# Tuning a nanobody against a DUF192 protein

The starting nanobody lays its CDR3 loop along a strand of its target, a DUF192 domain-containing protein, pairing backbone to backbone. All structures and binding effects here come from computation, not experiment.

Target sequence: MADPRGQQLAVTAVTTLGGEEIFLEVAATPQQQALGLMYRDALPDDRGMLFPLGRPRPVSFWMKNVPVALDMVFIYNGTVQGIAADVPPCTADPCPTYGPGDQLIDQVIELRAGRAAELGLSEGDEVVIAPL

Starting nanobody: QVQLQESGGGLVQSGGSLRLSCAASRNISSFYETGWYRQAPGNQRELVASITSGGITNYVDSVKGRFTISRDIAENTVYLQMNSLNPEDTAVYYCKGLRGPGLIFDAYWGKGTQVTVSS

Here is the predicted structure of the unmutated complex.
């Protein structure tokens, strides 16, 4: 059931992951990043959401109000730093958070759960994100 | 800018106790969660205990019943009381704080304090 509280963001970036083009909704503003994929149904296989973080810093993400599982791909300087795979919805407070420790992160891509494995993504992989 | 500073580490005999402190440069009530992690040489950093802004605590199974996380909002400090220590508890202990609006949390880490438990 579609929830009207969910956001649909402009697809303004693309990346090739595992040989497949993935089109990215870009959460460019703090408000867009705070909402993320909350209240959204599963993303299509060729879609993701990009969170550009600006200055590199350690971060963690949660799954509050996200109704489906997701993969989280943590990126620094064009290289995958870690992947939180098959992260489940948060059904009760307190919500767990997921991040690759104190490593610096400058971008995060969220994908449908299982998608990172299907694409063969691993730590150390190069990720090039281009504007559309 | 948030700074976290750990203290209270040291050398202790097996069966002994230590109390770790984490002083924050900003009001700890503004954190979604604060907690303690530890890292032994050659291992990844692992959660030990955490406490949310609402006071909900969580512990890794290996420390349940032995360690207690607490906080003093007036002193802007988070504590880890460690009892019945054994050599497997030897590690650098790090304080972590999570702050942020919603889905994305900035993660702040202290520089760590060494705990060594002799047999």

Numbering runs sequentially along each chain, without an antibody scheme. Binder residues Leu103, Phe105 and Ala107 form backbone hydrogen bonds with target Trp62, Ser60 and Pro58, respectively. Between them, Ile104 meets a largely hydrophobic patch and Asp106 pairs with target Arg57. CDR1 and CDR2 add contacts, while framework Arg45 forms a salt bridge with target Asp102.

Each design makes swaps in the parent sequence, the best nanobody so far.

## 1. Phe105Asp

Phe105 rests against target Ser60, Trp62 and Thr97. Swapping it for aspartate is predicted to weaken binding sharply. No reliable pose emerges, plausibly because a small, charged group cannot replace the ring's packing.

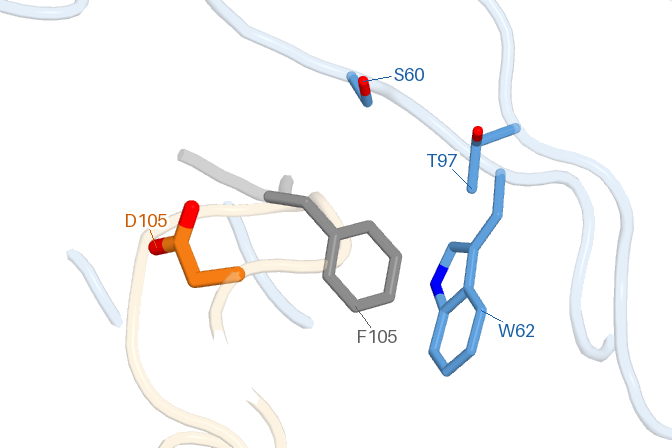
Phe105Asp, with the old side chain gray, the new one orange, and target Ser60, Trp62 and Thr97 blue. Dashes in these pictures mark polar contacts in a single prediction; only those that persist from model to model count as bonds in the text.

## 2. Gly102Ile and Asp106Trp

Gly102 grazes target Trp62, and Asp106 makes the salt bridge to target Arg57. Predicted binding is far weaker with these swaps, and the pose is uncertain. Lost charge pairing or added bulk could be responsible.

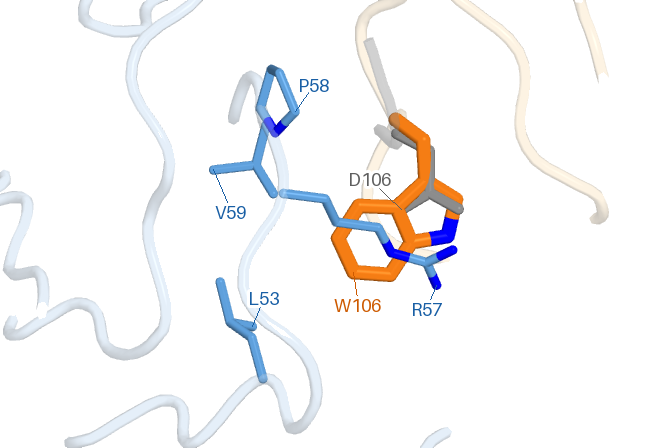
Asp106Trp near target Leu53, Arg57, Pro58 and Val59.

## 3. Leu103Val

Leu103 touches target Ala34, Leu35, Met38 and Trp62. Valine is predicted to strengthen binding and enters the parent sequence. It keeps the backbone bond and contacts target Ala34, Phe61 and Trp62. Its compact, beta-branched shape may suit this strand-like stretch.

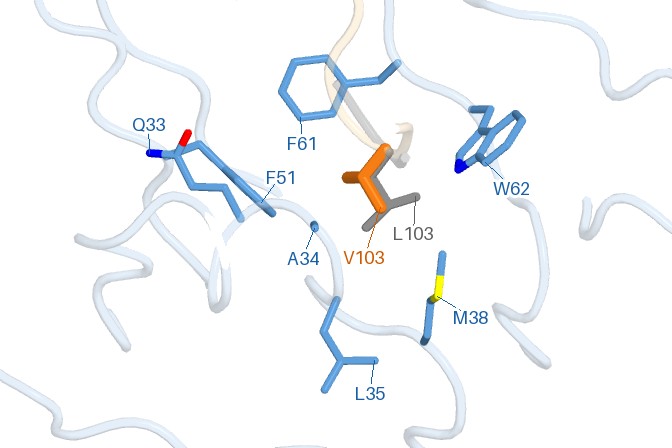
Leu103Val among target Ala34, Met38, Phe61 and Trp62.

## 4. Pro101Asp and Ile104Leu

Pro101 has no steady partner, while Ile104 meets target Gln33, Phe51, Val59 and Phe61. Together the swaps are predicted to strengthen binding, and both are kept.

Leu104 trades target Phe51 for Leu53, and Asp101 only brushes target Ala34. New backbone hydrogen bonds link binder Gly102 to target Trp62 and binder Val103 to target Ala34. The loop may settle better, though neither swap can be credited alone.

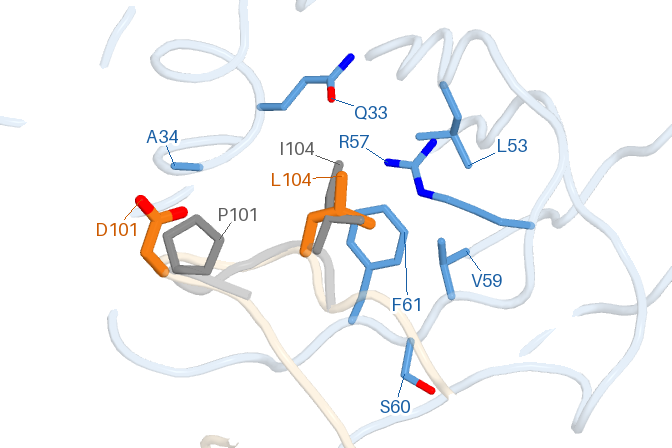
Pro101Asp and Ile104Leu with target Gln33, Ala34, Leu53 and Phe61.

## 5. Leu98Ser

Leu98 leans on target Thr97. With serine, binding is predicted to weaken greatly. There is no dependable pose to inspect, but leucine's nonpolar bulk may support both that contact and the loop's shape.

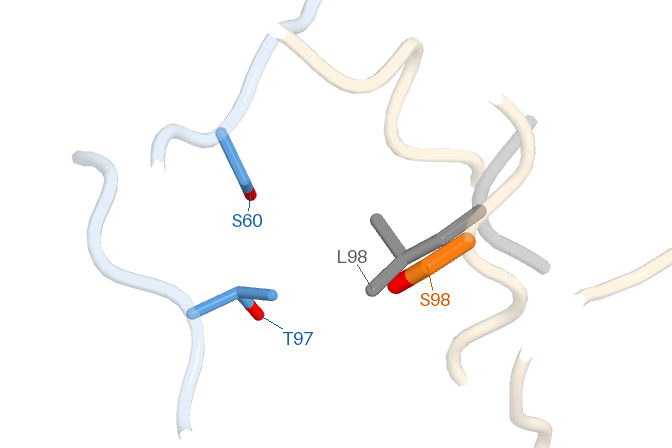
Leu98Ser beside target Ser60 and Thr97.

## 6. Phe105Val and Ala107His

Phe105 lies against target Trp62 and Thr97, and Ala107 against Pro58 and Val59. This pair is predicted to weaken binding substantially. His107 adds a hydrogen bond to target Ser60, but the binder loses its Arg45 salt bridge and Leu98 contact, suggesting a shift in how it sits.

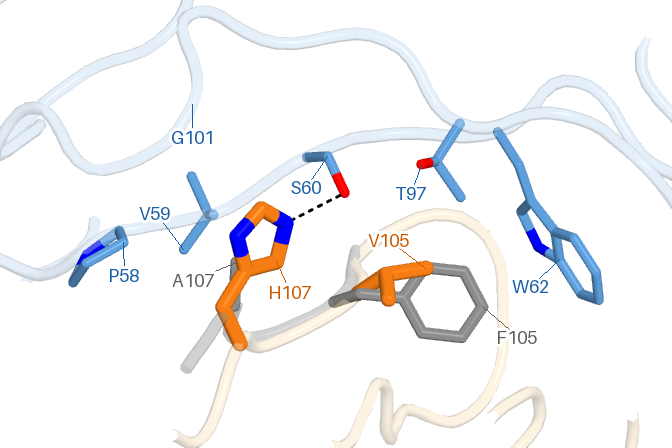
Phe105Val and Ala107His along target Pro58, Ser60 and Trp62.

## 7. Gly54Arg and Ala107Val

Gly54, in CDR2, makes no lasting contact, and Ala107 touches target Pro58 and Val59. The swaps are predicted to strengthen binding, so both join the parent sequence. Arg54 forms a salt bridge with target Asp93, while Val107 extends its packing to target Ser60. Either addition, or both, could explain the gain.

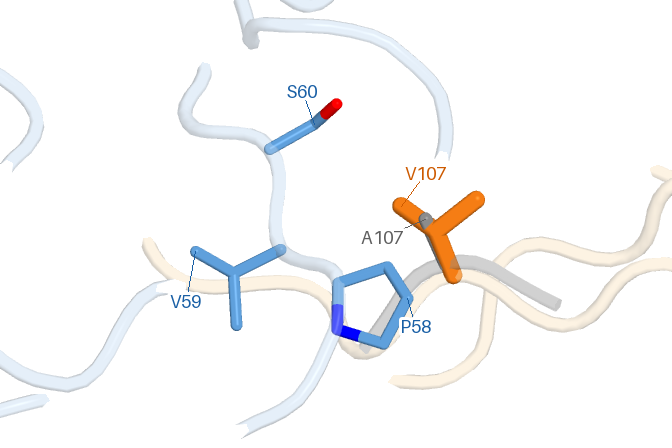
Ala107Val against target Pro58, Val59 and Ser60.

## 8. Phe105Trp

A larger ring replaces the one touching target Trp62 and Thr97. It is predicted to weaken binding. Tryptophan keeps those neighbors and adds target Ser60 and Phe61, so the contacts do not explain the decline.

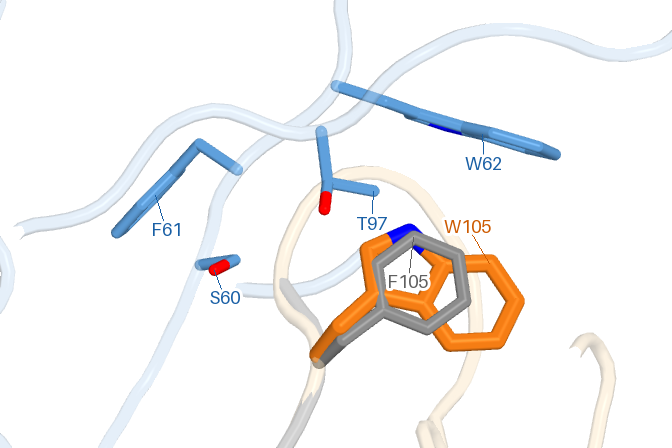
Phe105Trp with target Ser60, Phe61, Trp62 and Thr97.

## 9. Val103Leu and Asp106Ala

Val103 nestles among target Leu35, Met38, Phe61 and Trp62, while Asp106 pairs with target Arg57. Predicted binding weakens steeply. Leu103 keeps the backbone bonds but leaves Phe61, and Ala106 loses the salt bridge, merely skimming target Pro58. Both changes may contribute.

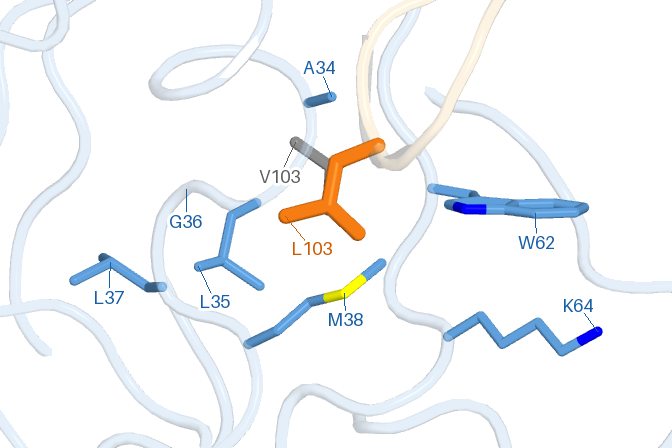
Val103Leu near target Ala34, Leu35, Met38 and Trp62.

## 10. Leu104Val and Val107Trp

Leu104 contacts target Gln33, Leu53, Val59 and Phe61, and Val107 spans target Pro58 to Ser60. The combination is predicted to weaken binding severely, leaving no trustworthy pose. Valine may be too short for the first site, or tryptophan too large for the second.

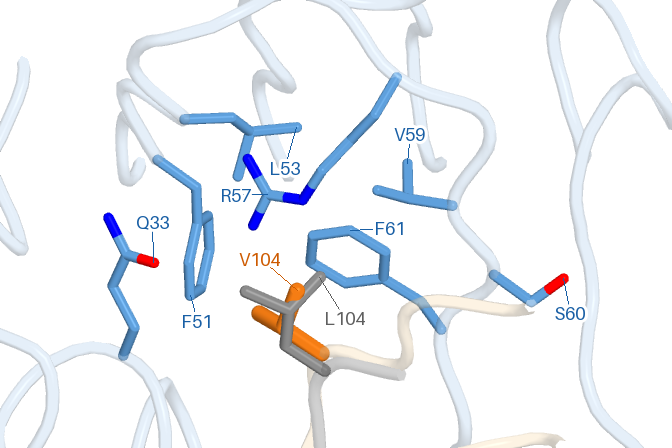
Leu104Val among target Gln33, Leu53, Val59 and Phe61.

## 11. Val103Ile and Leu104Tyr

Both original residues touch target Phe61, with Val103 also reaching target Leu35, Met38 and Trp62. Enlarging them is predicted to weaken binding greatly. Tyr104 gains hydrogen bonds to target Gln33 and Arg57, but Ile103 stops packing against Leu35 and Trp62, and the binder's Arg45 salt bridge disappears. The new bonds apparently cannot offset the altered fit.

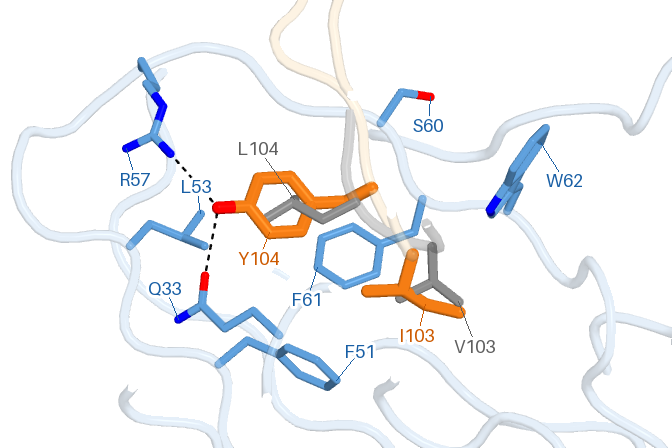
Val103Ile and Leu104Tyr with target Gln33, Arg57, Phe61 and Trp62.

## 12. Phe105Tyr and Val107Ile

Phe105 meets target Trp62 and Thr97, and Val107 lies along target Pro58 to Ser60. Binding is predicted to weaken sharply. The backbone bonds survive, but Tyr105 loses Thr97 and Ile107 loses Ser60. The extra hydroxyl or extra carbon may disturb close packing.

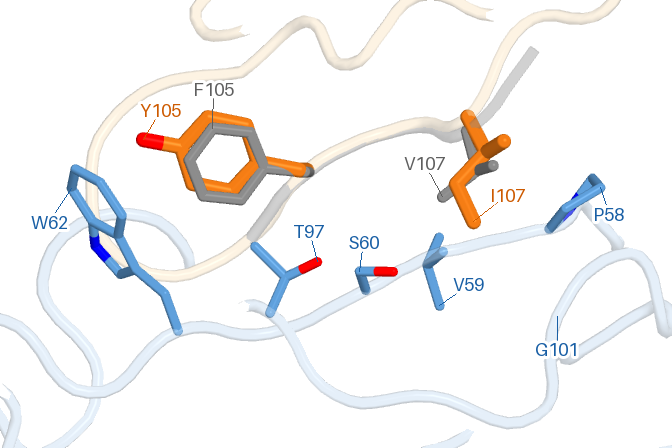
Phe105Tyr and Val107Ile near target Pro58, Ser60, Trp62 and Thr97.

## 13. Phe105Val

This design changes only the ring facing target Trp62 and Thr97. Predicted binding becomes far weaker. Val105 holds on to target Ser60 but reaches neither of the ring's partners, which likely explains the drop. This swap alone could account for design 6.

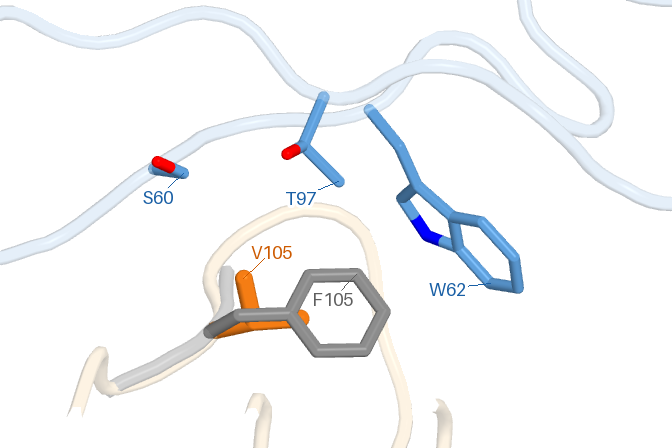
Phe105Val beside target Ser60, Trp62 and Thr97.

## 14. Tyr32Met and Val107Ile

Tyr32, in CDR1, touches target Trp62 and hydrogen-bonds to the backbone of target Cys95. Val107 covers target Pro58 to Ser60. Predicted binding is essentially unchanged, and the parent sequence stays.

Met32 retains Trp62, while the Cys95 bond, the Ser60 contact at 107 and the binder's Arg45 salt bridge are among the losses. These seem dispensable here, making Phe105Tyr the likelier problem in design 12.

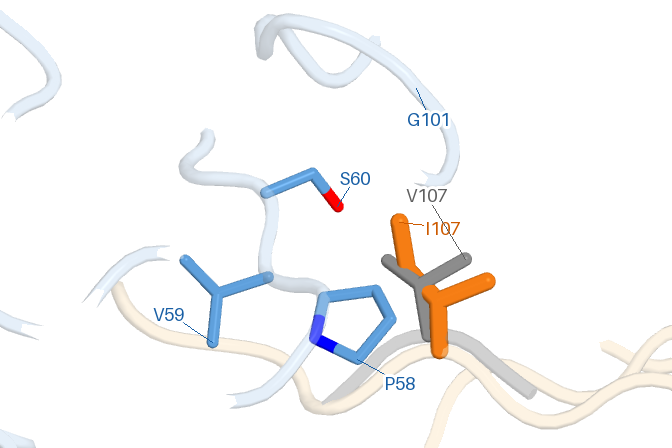
Val107Ile along target Pro58, Val59 and Ser60.

## 15. Val103Trp

Val103 fits beside target Leu35 and Met38, with backbone bonds to target Ala34 and Trp62. Tryptophan is predicted to weaken binding drastically. It loses Leu35, Met38 and the Ala34 bond, and binder Leu104 and Asp106 also shed packing. The large ring probably displaces the loop.

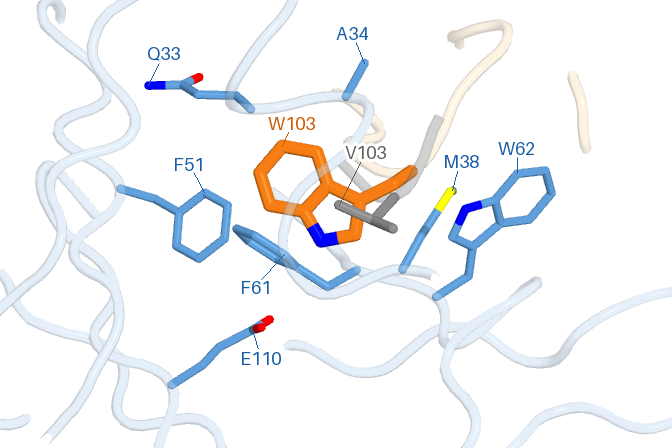
Val103Trp among target Gln33, Ala34, Phe61 and Trp62.

## 16. Leu98Lys and Leu104Val

Leu98 touches target Thr97, and Leu104 reaches target Gln33, Leu53, Val59 and Phe61. The prediction is much weaker binding. Lys98 adds a hydrogen bond to Thr97, but Val104 loses Gln33 and Leu53. An underfilled patch, a poorly placed charge, or both may be the cause.

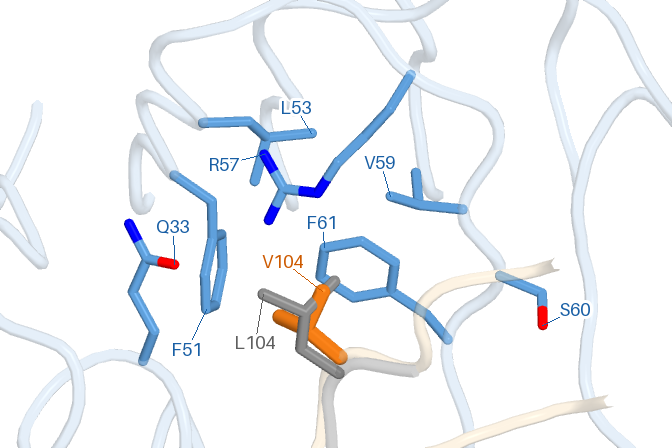
Leu104Val with target Gln33, Leu53, Val59 and Phe61.

## The resulting nanobody

Design 7 is the best overall, carrying Gly54Arg, Pro101Asp, Leu103Val, Ile104Leu and Ala107Val. It is predicted to bind much more strongly than the start, with moderate confidence in the modelled interface.

Final sequence: QVQLQESGGGLVQSGGSLRLSCAASRNISSFYETGWYRQAPGNQRELVASITSRGITNYVDSVKGRFTISRDIAENTVYLQMNSLNPEDTAVYYCKGLRGDGVLFDVYWGKGTQVTVSS

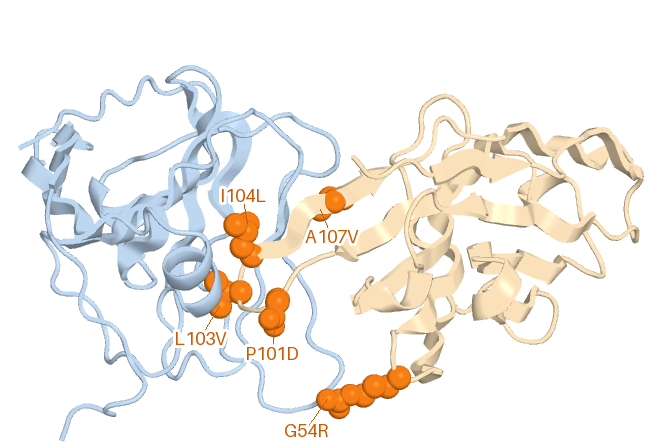
The final complex, with the target pale blue, the binder pale orange and the changed side chains as orange spheres.

## What this target wants

The predictions favor a binder whose residues 103 to 107 pair with the target's backbone and present closely fitted side chains. That means compact valine at 103, leucine at 104, and phenylalanine at 105 against target Trp62 and Thr97. A modest hydrophobic residue suits 107, and leucine suits nearby 98.

The favored design also pairs binder Asp106 with target Arg57, and binder Arg54 with target Asp93. Support for these charges, as for the choices at 101, 104 and 107, comes only from combined swaps.

The predictions argue against bulk at 103, serine at 98, and replacing Phe105, even with another aromatic. Extra contacts alone are a poor guide, since several designs gain hydrogen bonds while their predicted binding falls.